# Fitting a minibinder to GINS protein PSF1

The binder covers a helical face of PSF1, a DNA replication complex GINS protein from Dimargaritaceae, where nonpolar side chains lie among charged ones. Every structure and outcome here is predicted; none rests on a binding measurement.

Target sequence: MLGDSAYKLALETKRTQAHLPMYNEALVHHLCRETRHIMGELETLLQSLETIRDEPDADTRSVAAQLAVKHATVKRNKRCLLAYQAQRLRFLQNVFWQVGGVPEEIKPQLSPAELDFFSGYALAVNTYKAPFIDLDLTVSDLPPKDLYIEVRVLQDCGEVQLENGSLLLSKNSQHHVKRTDVDHLVSRGLLQHIDG

Starting binder, 78 residues: STDEEASELIDQLMEFVENIDEDSPDAPAQLKQAQDAFDAMEPDALKNPKLFRKLVRLERALFDTMVDVGSLLLAMLQ

Co-folded model of the target and the binder:
Amino acid sequence: MLGDSAYKLALETKRTQAHLPMYNEALVHHLCRETRHIMGELETLLQSLETIRDEPDADTRSVAAQLAVKHATVKRNKRCLLAYQAQRLRFLQNVFWQVGGVPEEIKPQLSPAELDFFSGYALAVNTYKAPFIDLDLTVSDLPPKDLYIEVRVLQDCGEVQLENGSLLLSKNSQHHVKRTDVDHLVSRGLLQHIDG
Amino acid sequence: STDEEASELIDQLMEFVENIDEDSPDAPAQLKQAQDAFDAMEPDALKNPKLFRKLVRLERALFDTMVDVGSLLLAMLQ
């Protein structure tokens, strides 16, 4: 019973490895509510500890044990939620990589956040690369990171010719590009170099 | 003194997290930055329960933001 939502979500994560089931919004919502409740219990216990720690014979060891268990539960619930969403993202990225888009037949299985993410995904593939290391690794026989940089487009530049071909530079897009191809655009304030 | 420095850092991170524009393309990177700074903190609840309680409030704000930013992007930060 305790931690039941996280266990159920871990089972859903395993199912996602083979095919994409419908996003379990109810279970995710319940896990989030449970986790916020436990965080509230942590605050209450800490306030209690602030009150009793200076008292003679205070049972601070029991309170500390309860804090440790509850905080570990928060960390586990957060990890389970992230693992569930990461596995679904990995599945969807593989589908997008293979097909070039999200097939209409699987859209009903996606959460609103998943739909929003992938409705902009084609636009973001060239522009918003910082959180998508797997995509960069998938396409890269590329040289070490120092030769290539991550840049954000600060203003629409249209299609720009680079050494390896043309690239569409849309405002707020992020690109992994050769430093020497874009140094002049960065110095002109059209692109912003992102560390990392 | 060290606890005061940690408390000020938590206050700064809390303000930073509260000001993340969840619709901005920068939000996932900003959230990762804040999460990394949070993960580096190691407070002792028995030594300073007030400081640890501030940390739990920051953890709640980070969790709420993770959910709101569209947690798919945050999965890539693991």

Each candidate alters the incumbent, the best design so far. Substituted residues are always the binder's, and the partners they contact are the target's.

## Candidate 1

Q: What follows from glutamate in place of Gln35, leucine in place of Arg53 and valine in place of Leu74? Gln35 hydrogen-bonds to Lys78, Arg53 touches Leu46 and pairs with Glu50, and Leu74 grazes Lys78's neighbor Leu82.

A: The set is computed to be favorable and becomes the incumbent. In a shifted pose, binder Glu35 forms a salt bridge with Lys78, Leu53 lies against Glu43, Leu46 and Gln47, and Val74 has no stable partner. Charge pairing and nonpolar packing may both help.

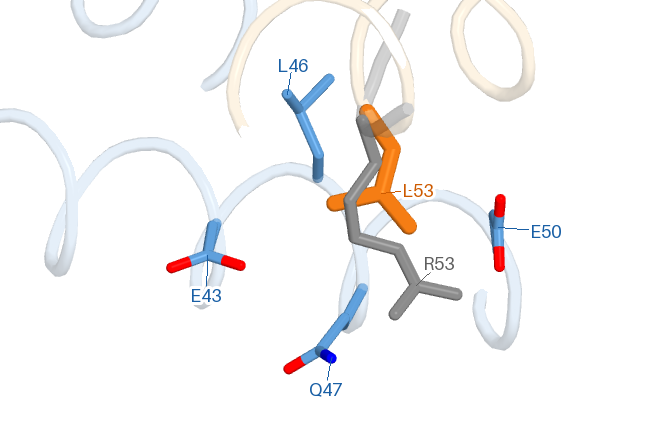
Leucine in place of Arg53 near target Glu43, Leu46, Gln47 and Glu50, with the old side chain gray, the new orange and the target's residues blue. The close-ups each come from a single predicted structure, whose polar contacts are dashed; the description keeps to bonds found in a majority of the models.

## Candidate 2

Q: What about isoleucine in place of Glu42 and leucine in place of both Phe52 and Phe63? Glu42 bonds to His71 and Lys75, Phe52 touches Leu46 and His71, and Phe63 nestles among Cys32, Thr35, Arg36, Met39 and Leu81.

A: This is computed to be strongly unfavorable. No reliable binding arrangement emerges, perhaps because leucine underfills Phe63's pocket.

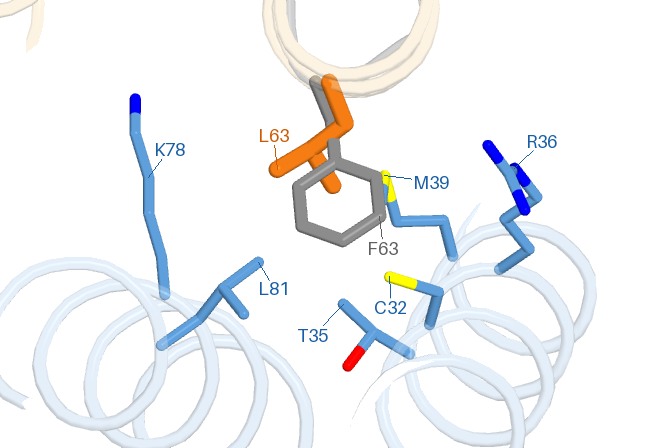
Leucine in place of Phe63, overlaid on the incumbent's pose near target Cys32, Met39 and Leu81.

## Candidate 3

Q: How do glutamine in place of Glu59, glutamate in place of Asp64 and lysine in place of Gln78 fare? Only Asp64 has a firm partner, Arg36.

A: The computed effect is neutral, so the incumbent stays. Glu64 preserves the salt bridge, Gln59 meets target Val74, and binder Lys78 remains unengaged.

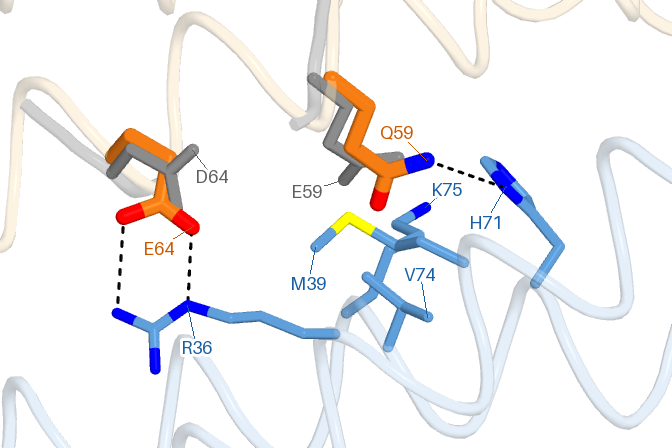
Glutamine in place of Glu59 and glutamate in place of Asp64, near target Arg36 and Val74.

## Candidate 4

Q: Consider methionine in place of Glu42, phenylalanine in place of Leu46 and aspartate in place of Ser71. The first two touch His71, Glu42 also pairs with Lys75, and Ser71 lacks steady contacts. What changes?

A: The candidate is computed to be highly unfavorable. Met42 touches His71 without the polar bonds, and Phe46 only brushes it. Asp71 finds no partner, and its charge may suit the nearby target Glu114 poorly.

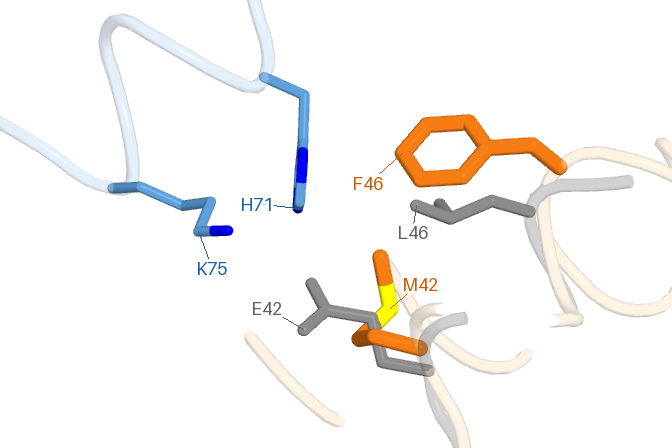
Methionine in place of Glu42 and phenylalanine in place of Leu46, near target His71 and Lys75.

## Candidate 5

Q: What comes of tyrosine in place of Lys50, leucine in place of Phe52 and valine in place of Leu72? These respectively graze Glu50, touch Leu46 and His71, and rest on Phe117.

A: Together they are computed to be strongly unfavorable. Tyr50 hydrogen-bonds to target Arg53, but Leu52 loses His71 and the shorter Val72 loses Phe117. Thinner packing overall may be responsible.

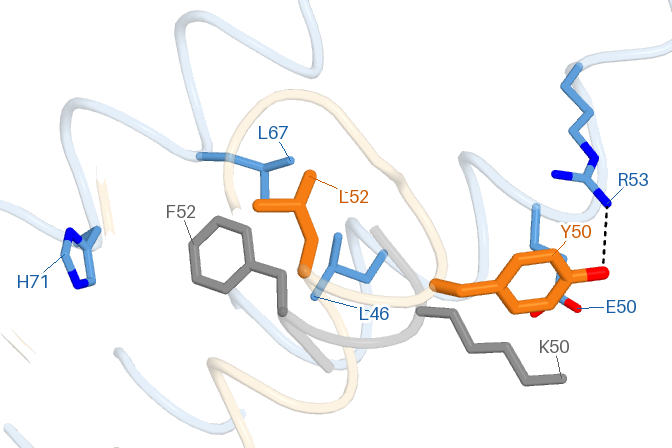
Leucine in place of Phe52 and tyrosine in place of Lys50, near target Leu46, Arg53 and His71.

## Candidate 6

Q: What happens with isoleucine in place of Phe63, methionine in place of Leu72 and glycine in place of Ala75? Phe63 fills its pocket, Leu72 touches Phe117, and Ala75 has no regular partner.

A: The computed result is very unfavorable. The pose moves, Ile63 reaches only Met39 and Lys78, and Met72 and Gly75 hold nothing. Lost pocket packing is a plausible cause, and glycine may loosen the helix.

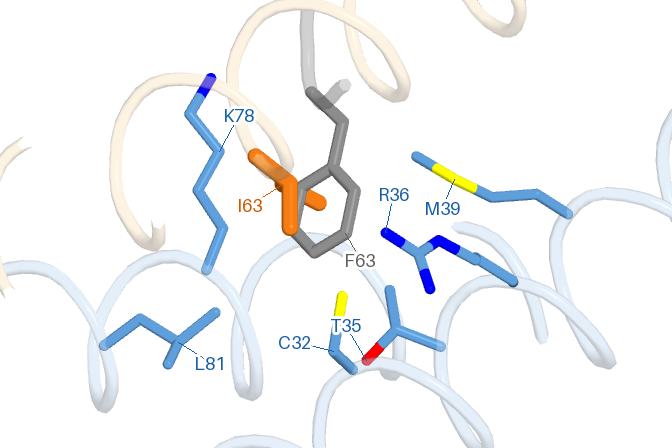
Isoleucine in place of Phe63 among target Cys32, Met39, Lys78 and Leu81.

## Candidate 7

Q: And arginine in place of Glu35, alanine in place of Val56 and glutamate in place of Asp64? Their present partners are Lys78, Leu42 and Arg36, respectively.

A: This combination is computed to be strongly unfavorable, with no dependable pose. Arginine may repel Lys78, and alanine may leave a gap over Leu42.

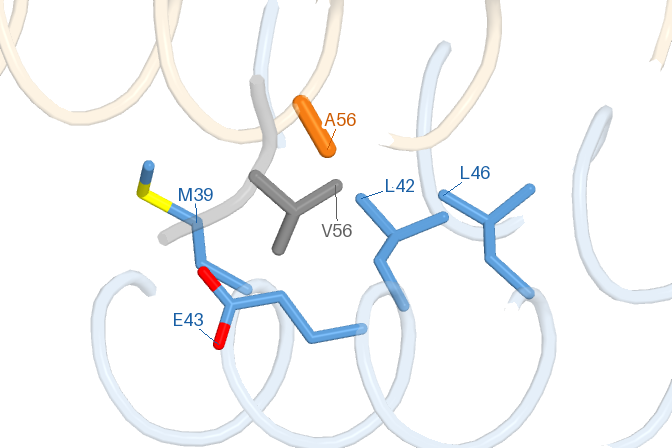
Alanine in place of Val56 near target Met39, Leu42 and Leu46.

## Candidate 8

Q: Take glycine in place of Glu35, aspartate in place of Glu42, tyrosine in place of Arg60 and tryptophan in place of Phe63. The glutamates pair with Lys78 and Lys75, while Arg60 and Phe63 both contact Arg36 and Met39. What results?

A: The set is computed to be highly unfavorable, and its placement is uncertain. Glycine cannot form a salt bridge, and the larger rings may crowd Met39.

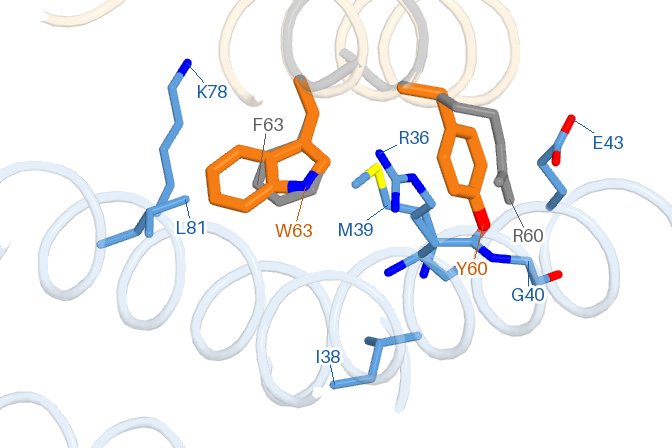
Tryptophan in place of Phe63 and tyrosine in place of Arg60, overlaid on the incumbent's pose near target Arg36 and Met39.

## Candidate 9

Q: What of phenylalanine in place of Lys50, tryptophan in place of Arg57, and leucine in place of both Phe63 and Met66? Lys50 skims Glu50, Arg57 pairs with Glu43, Phe63 occupies its pocket, and Met66 touches Lys78 and Leu82.

A: The outcome is computed to be very unfavorable. Phe50 is unengaged, Trp57 hydrogen-bonds to Glu43, and Leu66 meets Leu81 and Leu82. Leu63 retains just Thr35 and Met39, again suggesting an underfilled pocket.

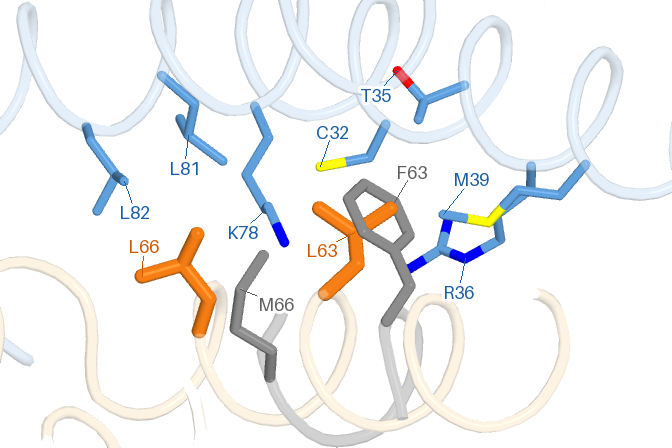
Leucine in place of Phe63 and Met66, near target Thr35, Met39, Leu81 and Leu82.

## Candidate 10

Q: How about serine in place of both Glu35 and Val74, phenylalanine in place of Leu53 and alanine in place of Ser71? Glu35 pairs with Lys78, Leu53 covers Glu43, Leu46 and Gln47, and the others lack steady partners.

A: These are computed to be strongly unfavorable. The binder shifts, and although Phe53 keeps the same partners, Ser35 loses Lys78 and binder Arg57 loses Glu43. The missing salt bridges may contribute.

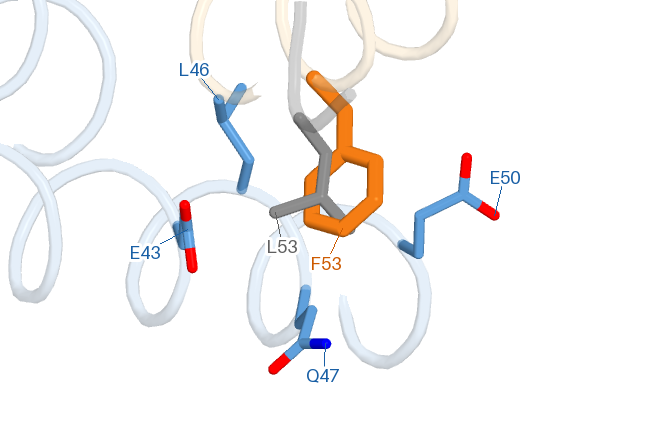
Phenylalanine in place of Leu53 near target Glu43, Leu46 and Gln47.

## Candidate 11

Q: What follows from asparagine in place of Asp64, proline in place of Ser71 and arginine in place of Leu72? Asp64 pairs with Arg36, Ser71 holds nothing, and Leu72 touches Phe117.

A: The trio is computed to be favorable and is carried forward. Asn64 hydrogen-bonds to Arg36, and Arg72 still touches Phe117. Pro71 settles among Gln85, Leu89, Ala113, Glu114 and Phe117, where its nonpolar ring probably supplies packing that serine lacked.

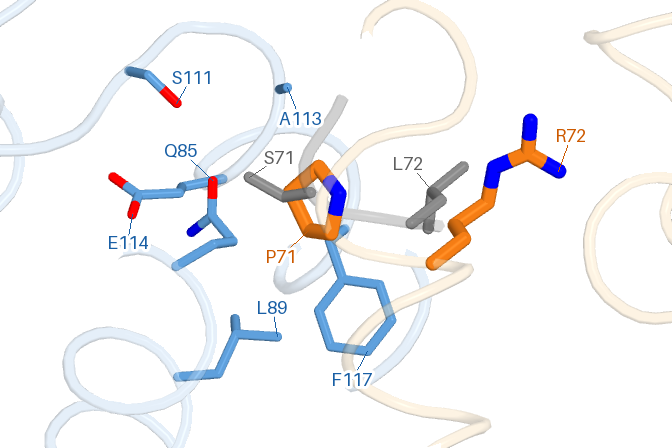
Proline in place of Ser71 and arginine in place of Leu72, near target Leu89, Glu114 and Phe117.

## Candidate 12

Q: Consider lysine in place of Leu46, arginine in place of Lys50, glutamine in place of Arg57 and alanine in place of Val74. Leu46 touches His71, Lys50 is free, Arg57 grazes Glu43, and Val74 now contacts Gln85, Ala86 and Leu89. What changes?

A: The computed effect is negligible, and the incumbent remains. Lys46 hydrogen-bonds to His71 and Arg50 pairs with Glu50, while Ala74 loses Leu89. Gains and losses may cancel.

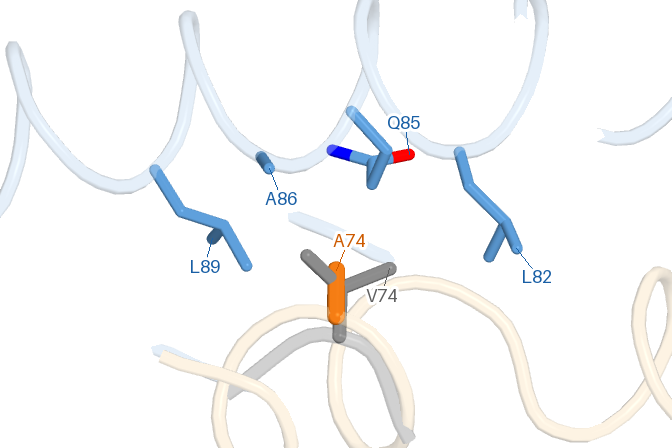
Alanine in place of Val74 near target Gln85, Ala86 and Leu89.

## Candidate 13

Q: What about glutamine in place of Arg57, lysine in place of Arg60, and tyrosine in place of both Leu73 and Ala75? Arg57 grazes Glu43, Arg60 touches Met39 and pairs with Glu43, Leu73 is free, and Ala75 meets Phe117.

A: Computed to be favorable, this candidate becomes the incumbent. Gln57 stays marginal and Lys60 keeps the salt bridge. Tyr73 reaches Leu82, and Tyr75 spans Gln93, Phe117 and Tyr121. The rings may help by covering more nonpolar surface.

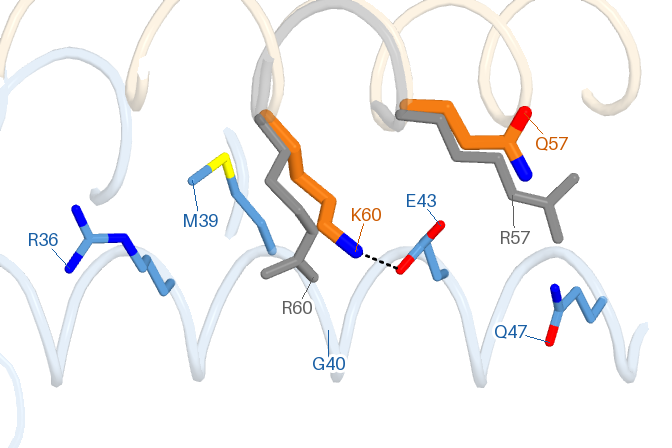
Lysine in place of Arg60 and glutamine in place of Arg57, near target Met39 and Glu43.

## Candidate 14

Q: How do alanine in place of Glu42, tryptophan in place of Phe52 and lysine in place of Pro71 fare? Glu42 bonds to His71 and Lys75, Phe52 touches Leu46, Leu67 and His71, and Pro71 sits between Leu89 and Phe117.

A: They are computed to be unfavorable. In a shifted pose, Trp52 adds Leu49, Thr60, Val63 and Ala64, but Ala42 holds nothing and Lys71 merely brushes Ala113. Vacating proline's pocket may outweigh the gain.

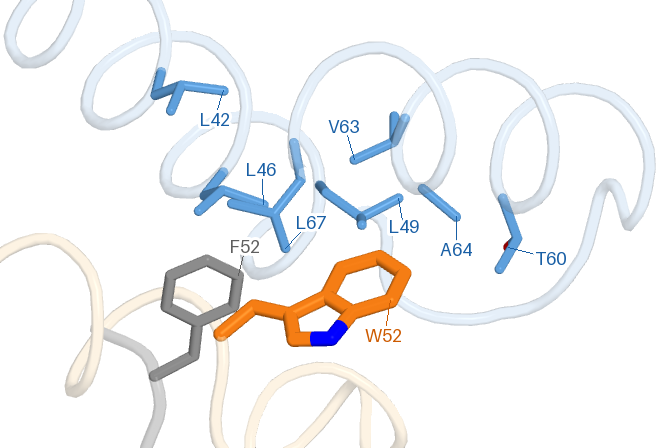
Tryptophan in place of Phe52 near target Leu46, Leu49 and Leu67.

## Candidate 15

Q: What comes of alanine in place of Pro49, isoleucine in place of Val56 and asparagine in place of Pro71? Pro49 touches Leu49, Val56 covers Met39, Leu42 and Glu43, and Pro71 fills its pocket.

A: The change is computed to be strongly unfavorable. The pose shifts, Ala49 barely reaches the target, Ile56 loses Glu43, and Asn71 has no stable contact. A polar amide probably suits that pocket poorly.

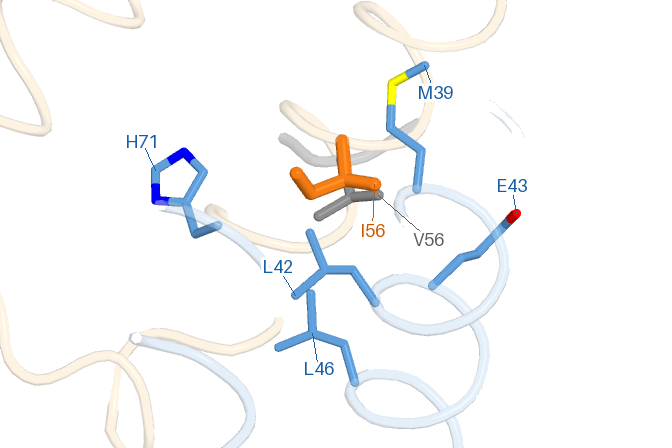
Isoleucine in place of Val56 near target Met39, Leu42 and Glu43.

## Candidate 16

Q: Take leucine in place of both Glu42 and Phe52, glutamine in place of Arg72 and phenylalanine in place of Tyr75. The first two contact His71, among others, and the last two Phe117. What results?

A: The set is computed to be neutral and is not kept. Gln72 and Phe75 preserve their contacts, suggesting the charge and hydroxyl are dispensable. Leu42 loses its polar bonds and Leu52 retains only Leu46; the contacts do not explain why this costs so little.

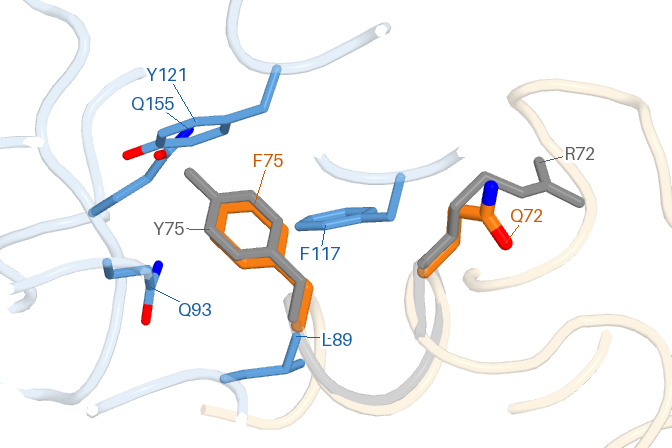
Phenylalanine in place of Tyr75 and glutamine in place of Arg72, near target Gln93, Phe117 and Tyr121.

## Candidate 17

Q: What happens with arginine in place of Gln57, isoleucine in place of Pro71 and alanine in place of Tyr75? Gln57 grazes Glu43, Pro71 fills its pocket, and Tyr75 spans Gln93, Phe117 and Tyr121.

A: The computed outcome is essentially unchanged, so the incumbent stays. Ile71 matches proline's contacts, and Ala75 keeps only Phe117. Arg57 pairs with Glu43, possibly offsetting the lost ring.

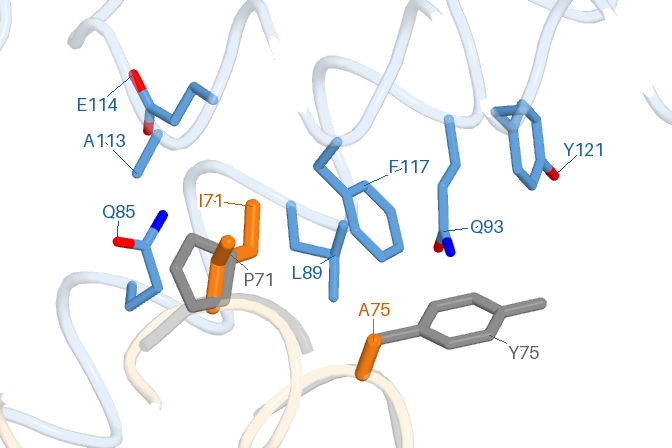
Isoleucine in place of Pro71 and alanine in place of Tyr75, near target Leu89, Phe117 and Tyr121.

## What this target wants

The best design is candidate 13, which inherits from candidates 1 and 11. It is computed to be far more favorable than the start, with a confidently predicted interface.

Final binder: STDEEASELIDQLMEFVENIDEDSPDAPAQLKQAEDAFDAMEPDALKNPKLFLKLVQLEKALFNTMVDVGPRYVYMLQ

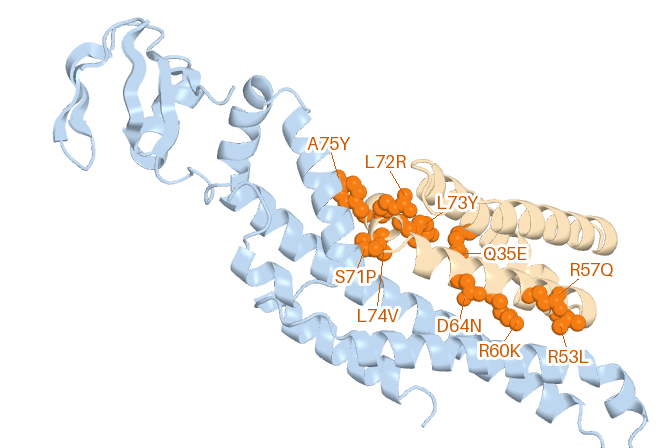
The final complex, with the target pale blue, the binder pale orange and side chains that differ from the start as orange spheres.

Since substitutions always came in groups, individual roles are inferred. The predictions favor phenylalanine at binder position 63, against target Cys32, Met39 and Leu81, and nonpolar proline or isoleucine at 71, between target Leu89 and Phe117. They also favor valine at 56 over target Leu42, leucine at 53 against target Leu46, and glutamate at 35 facing target Lys78.

Around that core, binder position 60 suits a basic side chain facing target Glu43, and 64 a polar partner for target Arg36. Tyrosines at binder 73 and 75 extend the packing, though the ring at 75 appears replaceable. Binder positions 42, 52 and 57 allow some variation.

The predictions argue against resizing binder Phe63 or Val56, removing the acid at 35, or putting lysine or asparagine at 71, since every candidate that does so is computed to be unfavorable.